Scientist: The target is AcrR, the Escherichia coli repressor of a multidrug efflux transporter: SLKTSIKTITYLSDIGCLEIQGASLPGDPLSVLREILIHVLESTVTEERRRLLMEIIFHKCEFVGEMAVVQQAQRNLCLESYDRIEQTLKHCIEAKMLPADLMTRRAAIIMRGYISGLMENWLFAPQSFDLKKEARDYVAILLEMYLLCPTLRNPATNE

The starting design is a 72-residue minibinder: PKISKKEREKKLKKLKKLLKQLFTLIEKIQKFINDMNGDDTSDEKAAKMDKLVDKLYDLAEEYEKIVKKQNK

Where do they meet?

Colleague: On a mostly helical surface of the target. The binder's first helix lays L19 and F23 against a hydrophobic stretch that includes target M67, V70 and L77. Its second helix covers target L53 and I56, while binder D54, D58 and E61 form salt bridges with target R49. Every structure and outcome here is a computational prediction, judged at the interface, and none is measured. Each trial is compared with the best design so far, the reference.

Scientist: The first trial is Q30V+Y63F. Binder Q30 only grazes target G16, E80 and R84, and Y63 rests on target I56. What happens?

Colleague: It comes out ahead in the prediction and becomes the reference. V30 packs against target L77, and F63 reaches target V64 as well as I56. The pose shifts, bringing binder L12, L15 and K16 onto V64 and costing binder K20 a hydrogen bond. Better hydrophobic packing is the likely gain, though neither replacement can take sole credit.

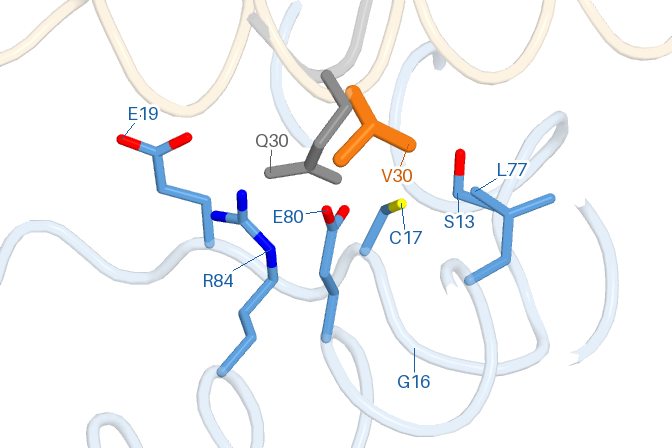
Q30V near target L77, E80 and R84, with the old side chain gray, the new one orange and target residues blue. Dashes in these pictures mark polar contacts in a single prediction; a bond that most other predictions lack is treated as absent in the text.

Scientist: What about I26L+E64N? Binder I26 touches target L77, and E64 lies on target L52 and pairs with target K60.

Colleague: The modelled interaction is about the same, so the reference stays. L26 keeps the L77 contact. N64 hydrogen-bonds to K60 and the L52 backbone and touches target I56, which may offset the lost salt bridge.

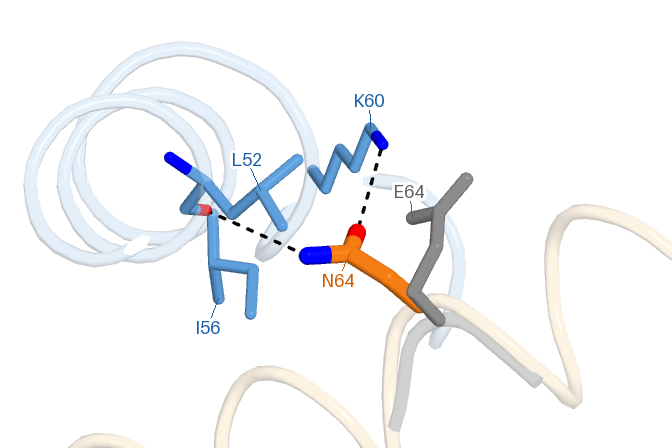
E64N with target L52, I56 and K60.

Scientist: In V53A+Y57M+E64Y, binder V53 starts on target L12, Y57 on target R49, R50 and L53, and E64 on target L52 and K60. How does it fare?

Colleague: It is expected to be a much weaker binder. A53 has no stable contact, Y64 gives up the salt bridge, and the first helix slips from target V64 to target F63. M57 keeps the tyrosine's partners, but may cover them less well than a flat ring.

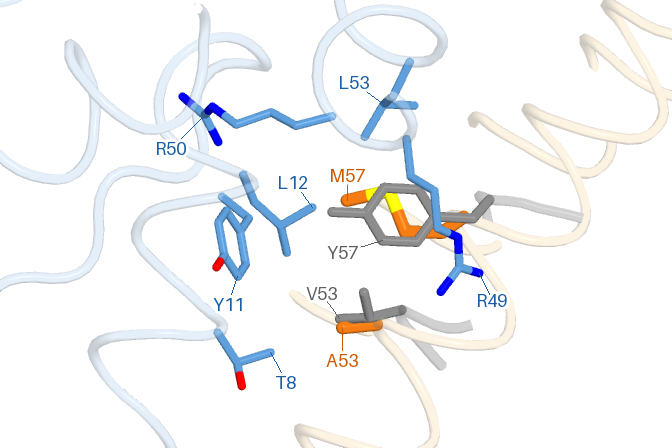
Y57M and V53A with target L12, R49, R50 and L53.

Scientist: Take L19Y+F23I+Y57L. Binder L19 touches target C61 and V70, F23 spans target C61, V70, A73, Q74 and L77, and Y57 covers target R49, R50 and L53.

Colleague: That falls far behind in the prediction. Y19 gains contacts, including a hydrogen bond to target Q74, but I23 retains only V70 and Q74, and L57 lets go of R50 and L53. The first helix again leaves its seat on target V64. Losing both aromatic rings probably outweighs anything Y19 adds.

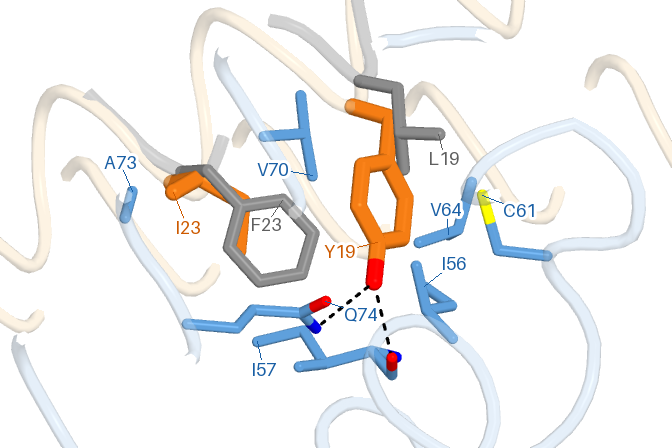
L19Y and F23I among target I56, C61, V64, V70 and Q74.

Scientist: And D43S+L56Y? Binder D43 has no lasting target contact, while L56 sits against target L53.

Colleague: The modelled interaction gets much weaker, and no reliable pose emerges, so there are no new contacts to read. I suspect the tyrosine, which may be too bulky for the leucine's place.

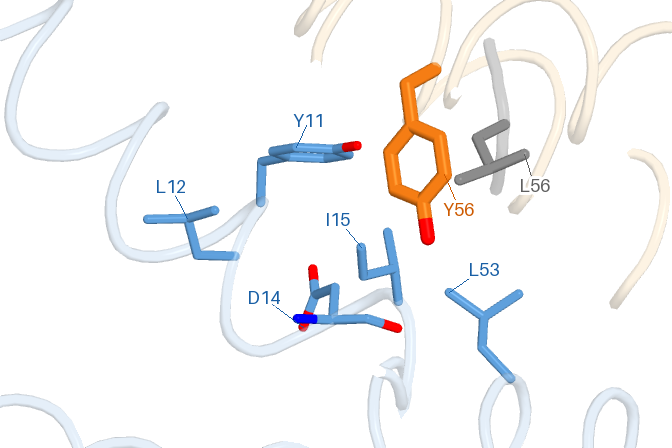
L56Y near target Y11, L12, I15 and L53.

Scientist: What does V30A+L56Y do? Binder V30 contacts target L77, and L56 contacts target L53.

Colleague: It also lands far behind in the prediction, without a dependable pose. L56Y is common to both trials, which strengthens the suspicion, although it never appears alone. V30A can't be judged separately.

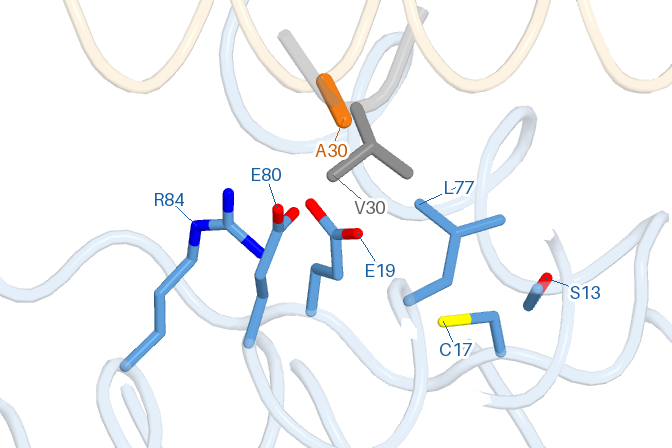
V30A near target L77, E80 and R84.

Scientist: Now E27T+I33V. Binder E27 lies along target A73 and L77, and I33 touches target E19.

Colleague: The two designs are roughly level in the prediction, and the reference is kept. T27 only brushes A73, and V33 settles on target L12 instead. These positions seem to tolerate shorter side chains.

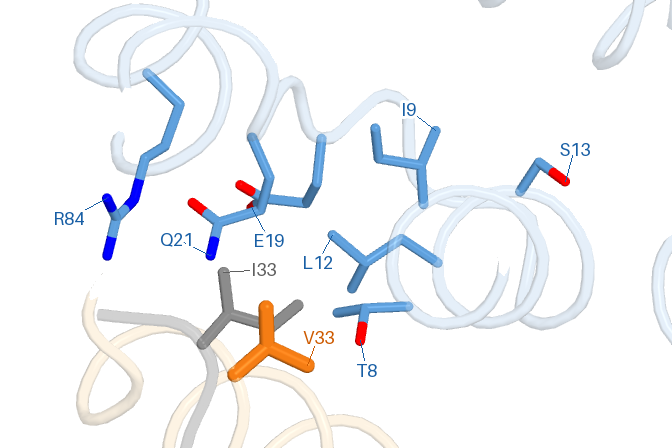
I33V with target L12, E19 and R84.

Scientist: How about K16W+A46I+V53I? Binder K16 lies across target V64 and M67, A46 has no steady partner, and V53 meets target L12.

Colleague: Predicted binding is far weaker. W16 keeps only M67, while I46 and I53 find target K7 and Y11. Binder L12 and L15 lose target V64, and F23 loses target L77. The added bulk may pry the first helix away from its established contacts.

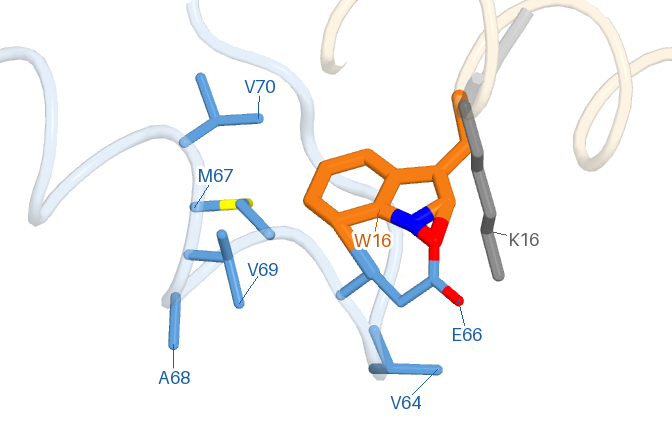
K16W beside target V64, E66 and M67.

Scientist: In D43L+D54M+E61D, binder D43 has no regular contact, D54 and E61 both pair with target R49, and E61 also touches target L52. What follows?

Colleague: The modelled interaction weakens sharply. L43 still finds no partner, M54 hardly reaches R49, and the shorter D61 keeps its salt bridge but loses L52. The pose shifts too. R49 probably favors a cluster of acids, with glutamate's length adding some packing.

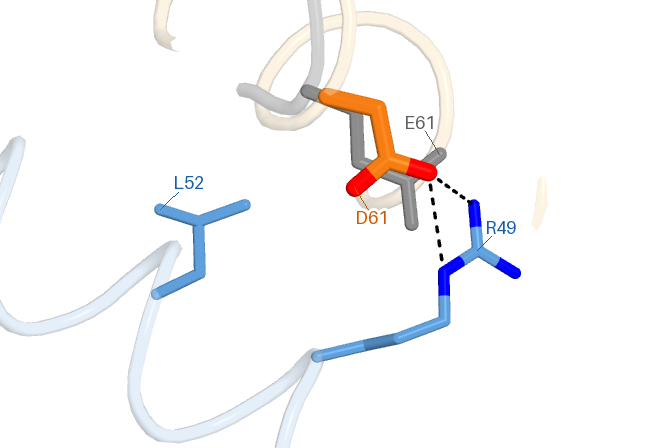
E61D with target R49 and L52.

Scientist: Consider F23A+L56V+F63Q. Binder F23 fills the patch around target V70 and L77, L56 touches target L53, and F63 touches target I56 and V64.

Colleague: This is expected to be a far weaker binder, and its placement on the target is uncertain. Each replacement removes hydrophobic surface from the interface, a plausible cause, but their shares can't be separated.

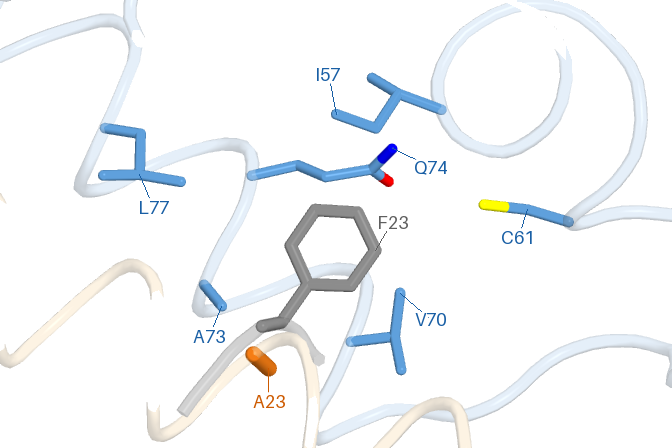
F23A, overlaid on the reference pose, with target C61, V70, A73, Q74 and L77.

Scientist: What about L19A+L56A? Binder L19 rests on target C61 and V70, and L56 on target L53.

Colleague: It trails by a wide margin in the prediction. Both alanines barely reach the target, and binder L12 and L15 come off target V64. New contacts elsewhere don't compensate. The leucines likely fill space that a methyl group leaves empty.

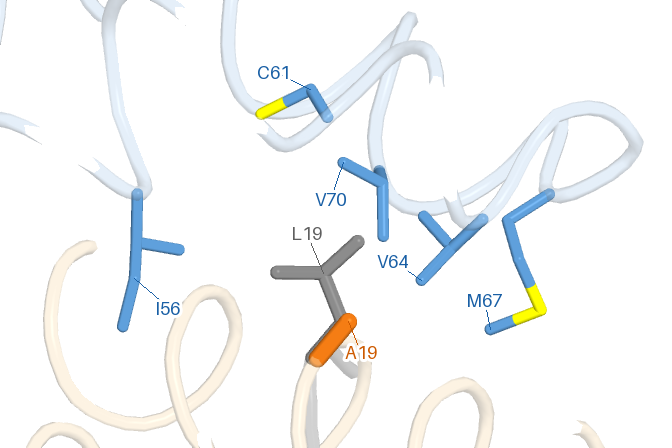
L19A with target C61, V64, M67 and V70.

Scientist: Then L22Y+A46S+Y57M. Binder L22 touches target L53, A46 has no consistent contact, and Y57 covers target R49, R50 and L53.

Colleague: The modelled interaction is much weaker, with no trustworthy pose. Y57M gave a pose in an earlier trial, so crowding by Y22 near L53 may contribute, though that is a guess.

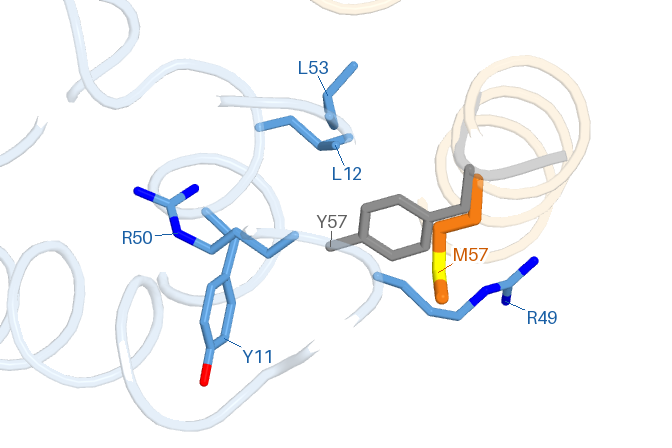
Y57M, overlaid on the reference pose, with target R49, R50 and L53.

Scientist: And L15F+N37T+D43Y? Binder L15 packs against target V64, the loop residue N37 skims target Q21, and D43 has no firm contact.

Colleague: It comes out well behind in the prediction. F15 leaves V64 and only grazes target K60, T37 has no stable partner, and Y43 picks up target L2. Losing the leucine's fit may matter, but these contacts don't fully explain so large a drop.

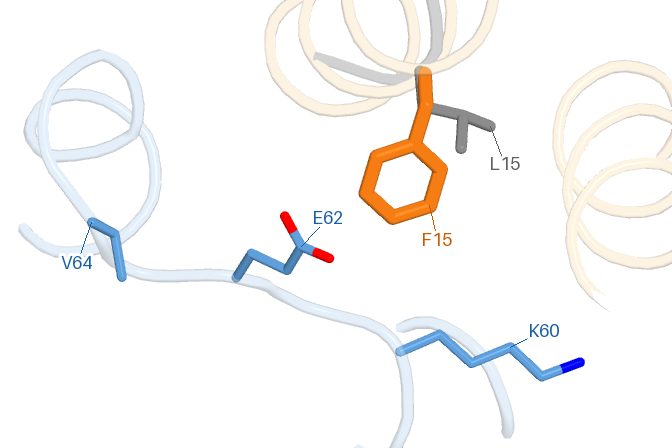
L15F near target K60, E62 and V64.

Scientist: What comes of F23G+S42G+E61M? Binder F23 occupies the patch around target V70 and L77, S42 is in a loop without steady contact, and E61 meets target R49 and L52.

Colleague: A much weaker binder is expected, and the pose can't be trusted. Glycine removes the ring and tends to destabilize helices, while methionine can't form a salt bridge. Either could be responsible.

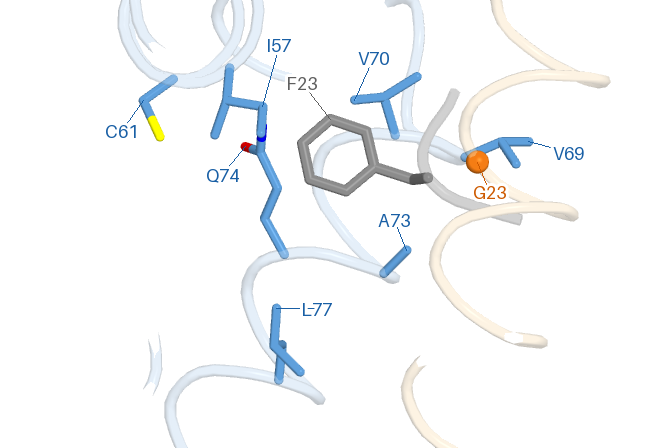
F23G among target C61, V70, A73, Q74 and L77.

Scientist: Take L12I+E61L. Binder L12 sits on target V64, and E61 pairs with target R49 while touching target L52.

Colleague: The modelled interaction gets weaker, though less drastically. I12 only brushes target F63, and L61 keeps L52 but has no charge for R49. As the pose shifts, binder D58 and E64 lose their salt bridges and L15 loses V64, while K16 gains a salt bridge to target E66. The net loss of charge pairing and packing likely explains the decline.

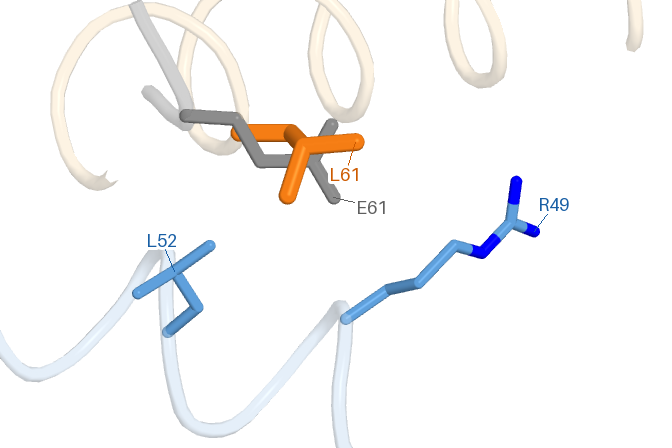
E61L with target R49 and L52.

Scientist: How does I26L+V30S+V67E do? Binder I26 and V30 both touch target L77, and V67 touches target F63.

Colleague: It comes out ahead in the prediction and becomes the reference. L26 stays on L77. S30 hydrogen-bonds to target E80 and R84, E67 forms a salt bridge with target K60, and binder E27 gains a hydrogen bond to target N76. I26L was part of a neutral trial earlier, so the gain probably comes from polar residues meeting the charged edges of the site, though neither is isolated.

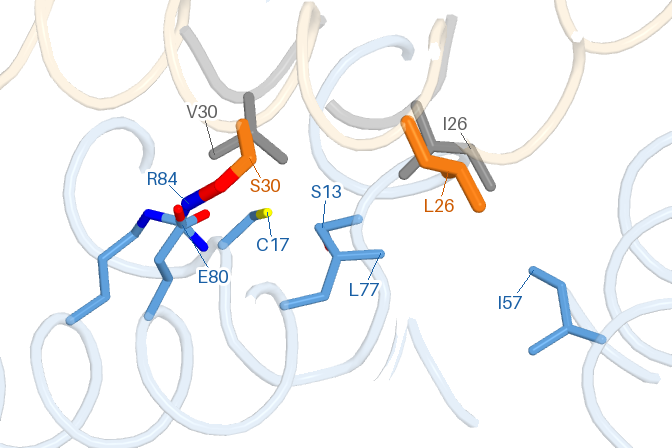
V30S and I26L with target I57, L77, E80 and R84.

Scientist: Which design is best overall?

Colleague: That one, which differs from the start by I26L+Q30S+Y63F+V67E. It is expected to be a much stronger binder than the starting design, and its interface is predicted with confidence: PKISKKEREKKLKKLKKLLKQLFTLLEKISKFINDMNGDDTSDEKAAKMDKLVDKLYDLAEEFEKIEKKQNK

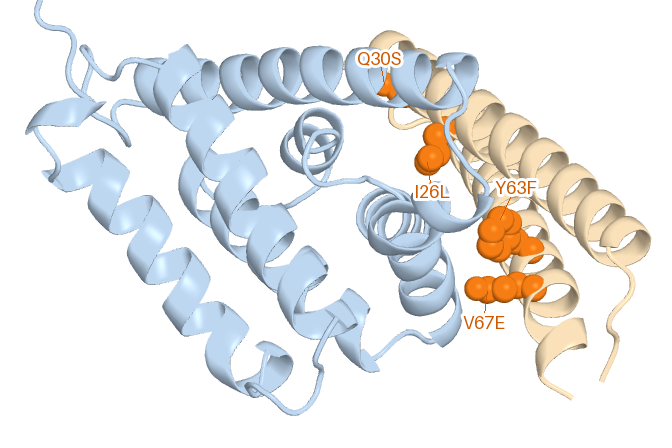
The final complex, with the target pale blue, the binder pale orange and side chains that differ from the start as orange spheres.

Scientist: So what does this target want from a binder?

Colleague: The predictions favor a closely fitted hydrophobic center with polar partners around it, bearing in mind that every trial combines replacements. On the binder's first helix, that means an aromatic F23 against target V70 and L77, leucine at 19 beside target C61, leucines at 12 and 15 on target V64, and leucine or isoleucine at 26. Binder L22, L56 and Y57 cover target L53, and binder F63 spans target I56 and V64.

At the edges, they favor acids at binder 54, 58 and 61 for target R49, glutamate at 67 for target K60, and serine at 30 for target E80 and R84. Binder 27, 33 and 64 appear to allow some variation. They disfavor shrinking F23, Y57 or the central leucines, removing the acids around R49, and putting large rings at binder 15, 16, 22 or 56.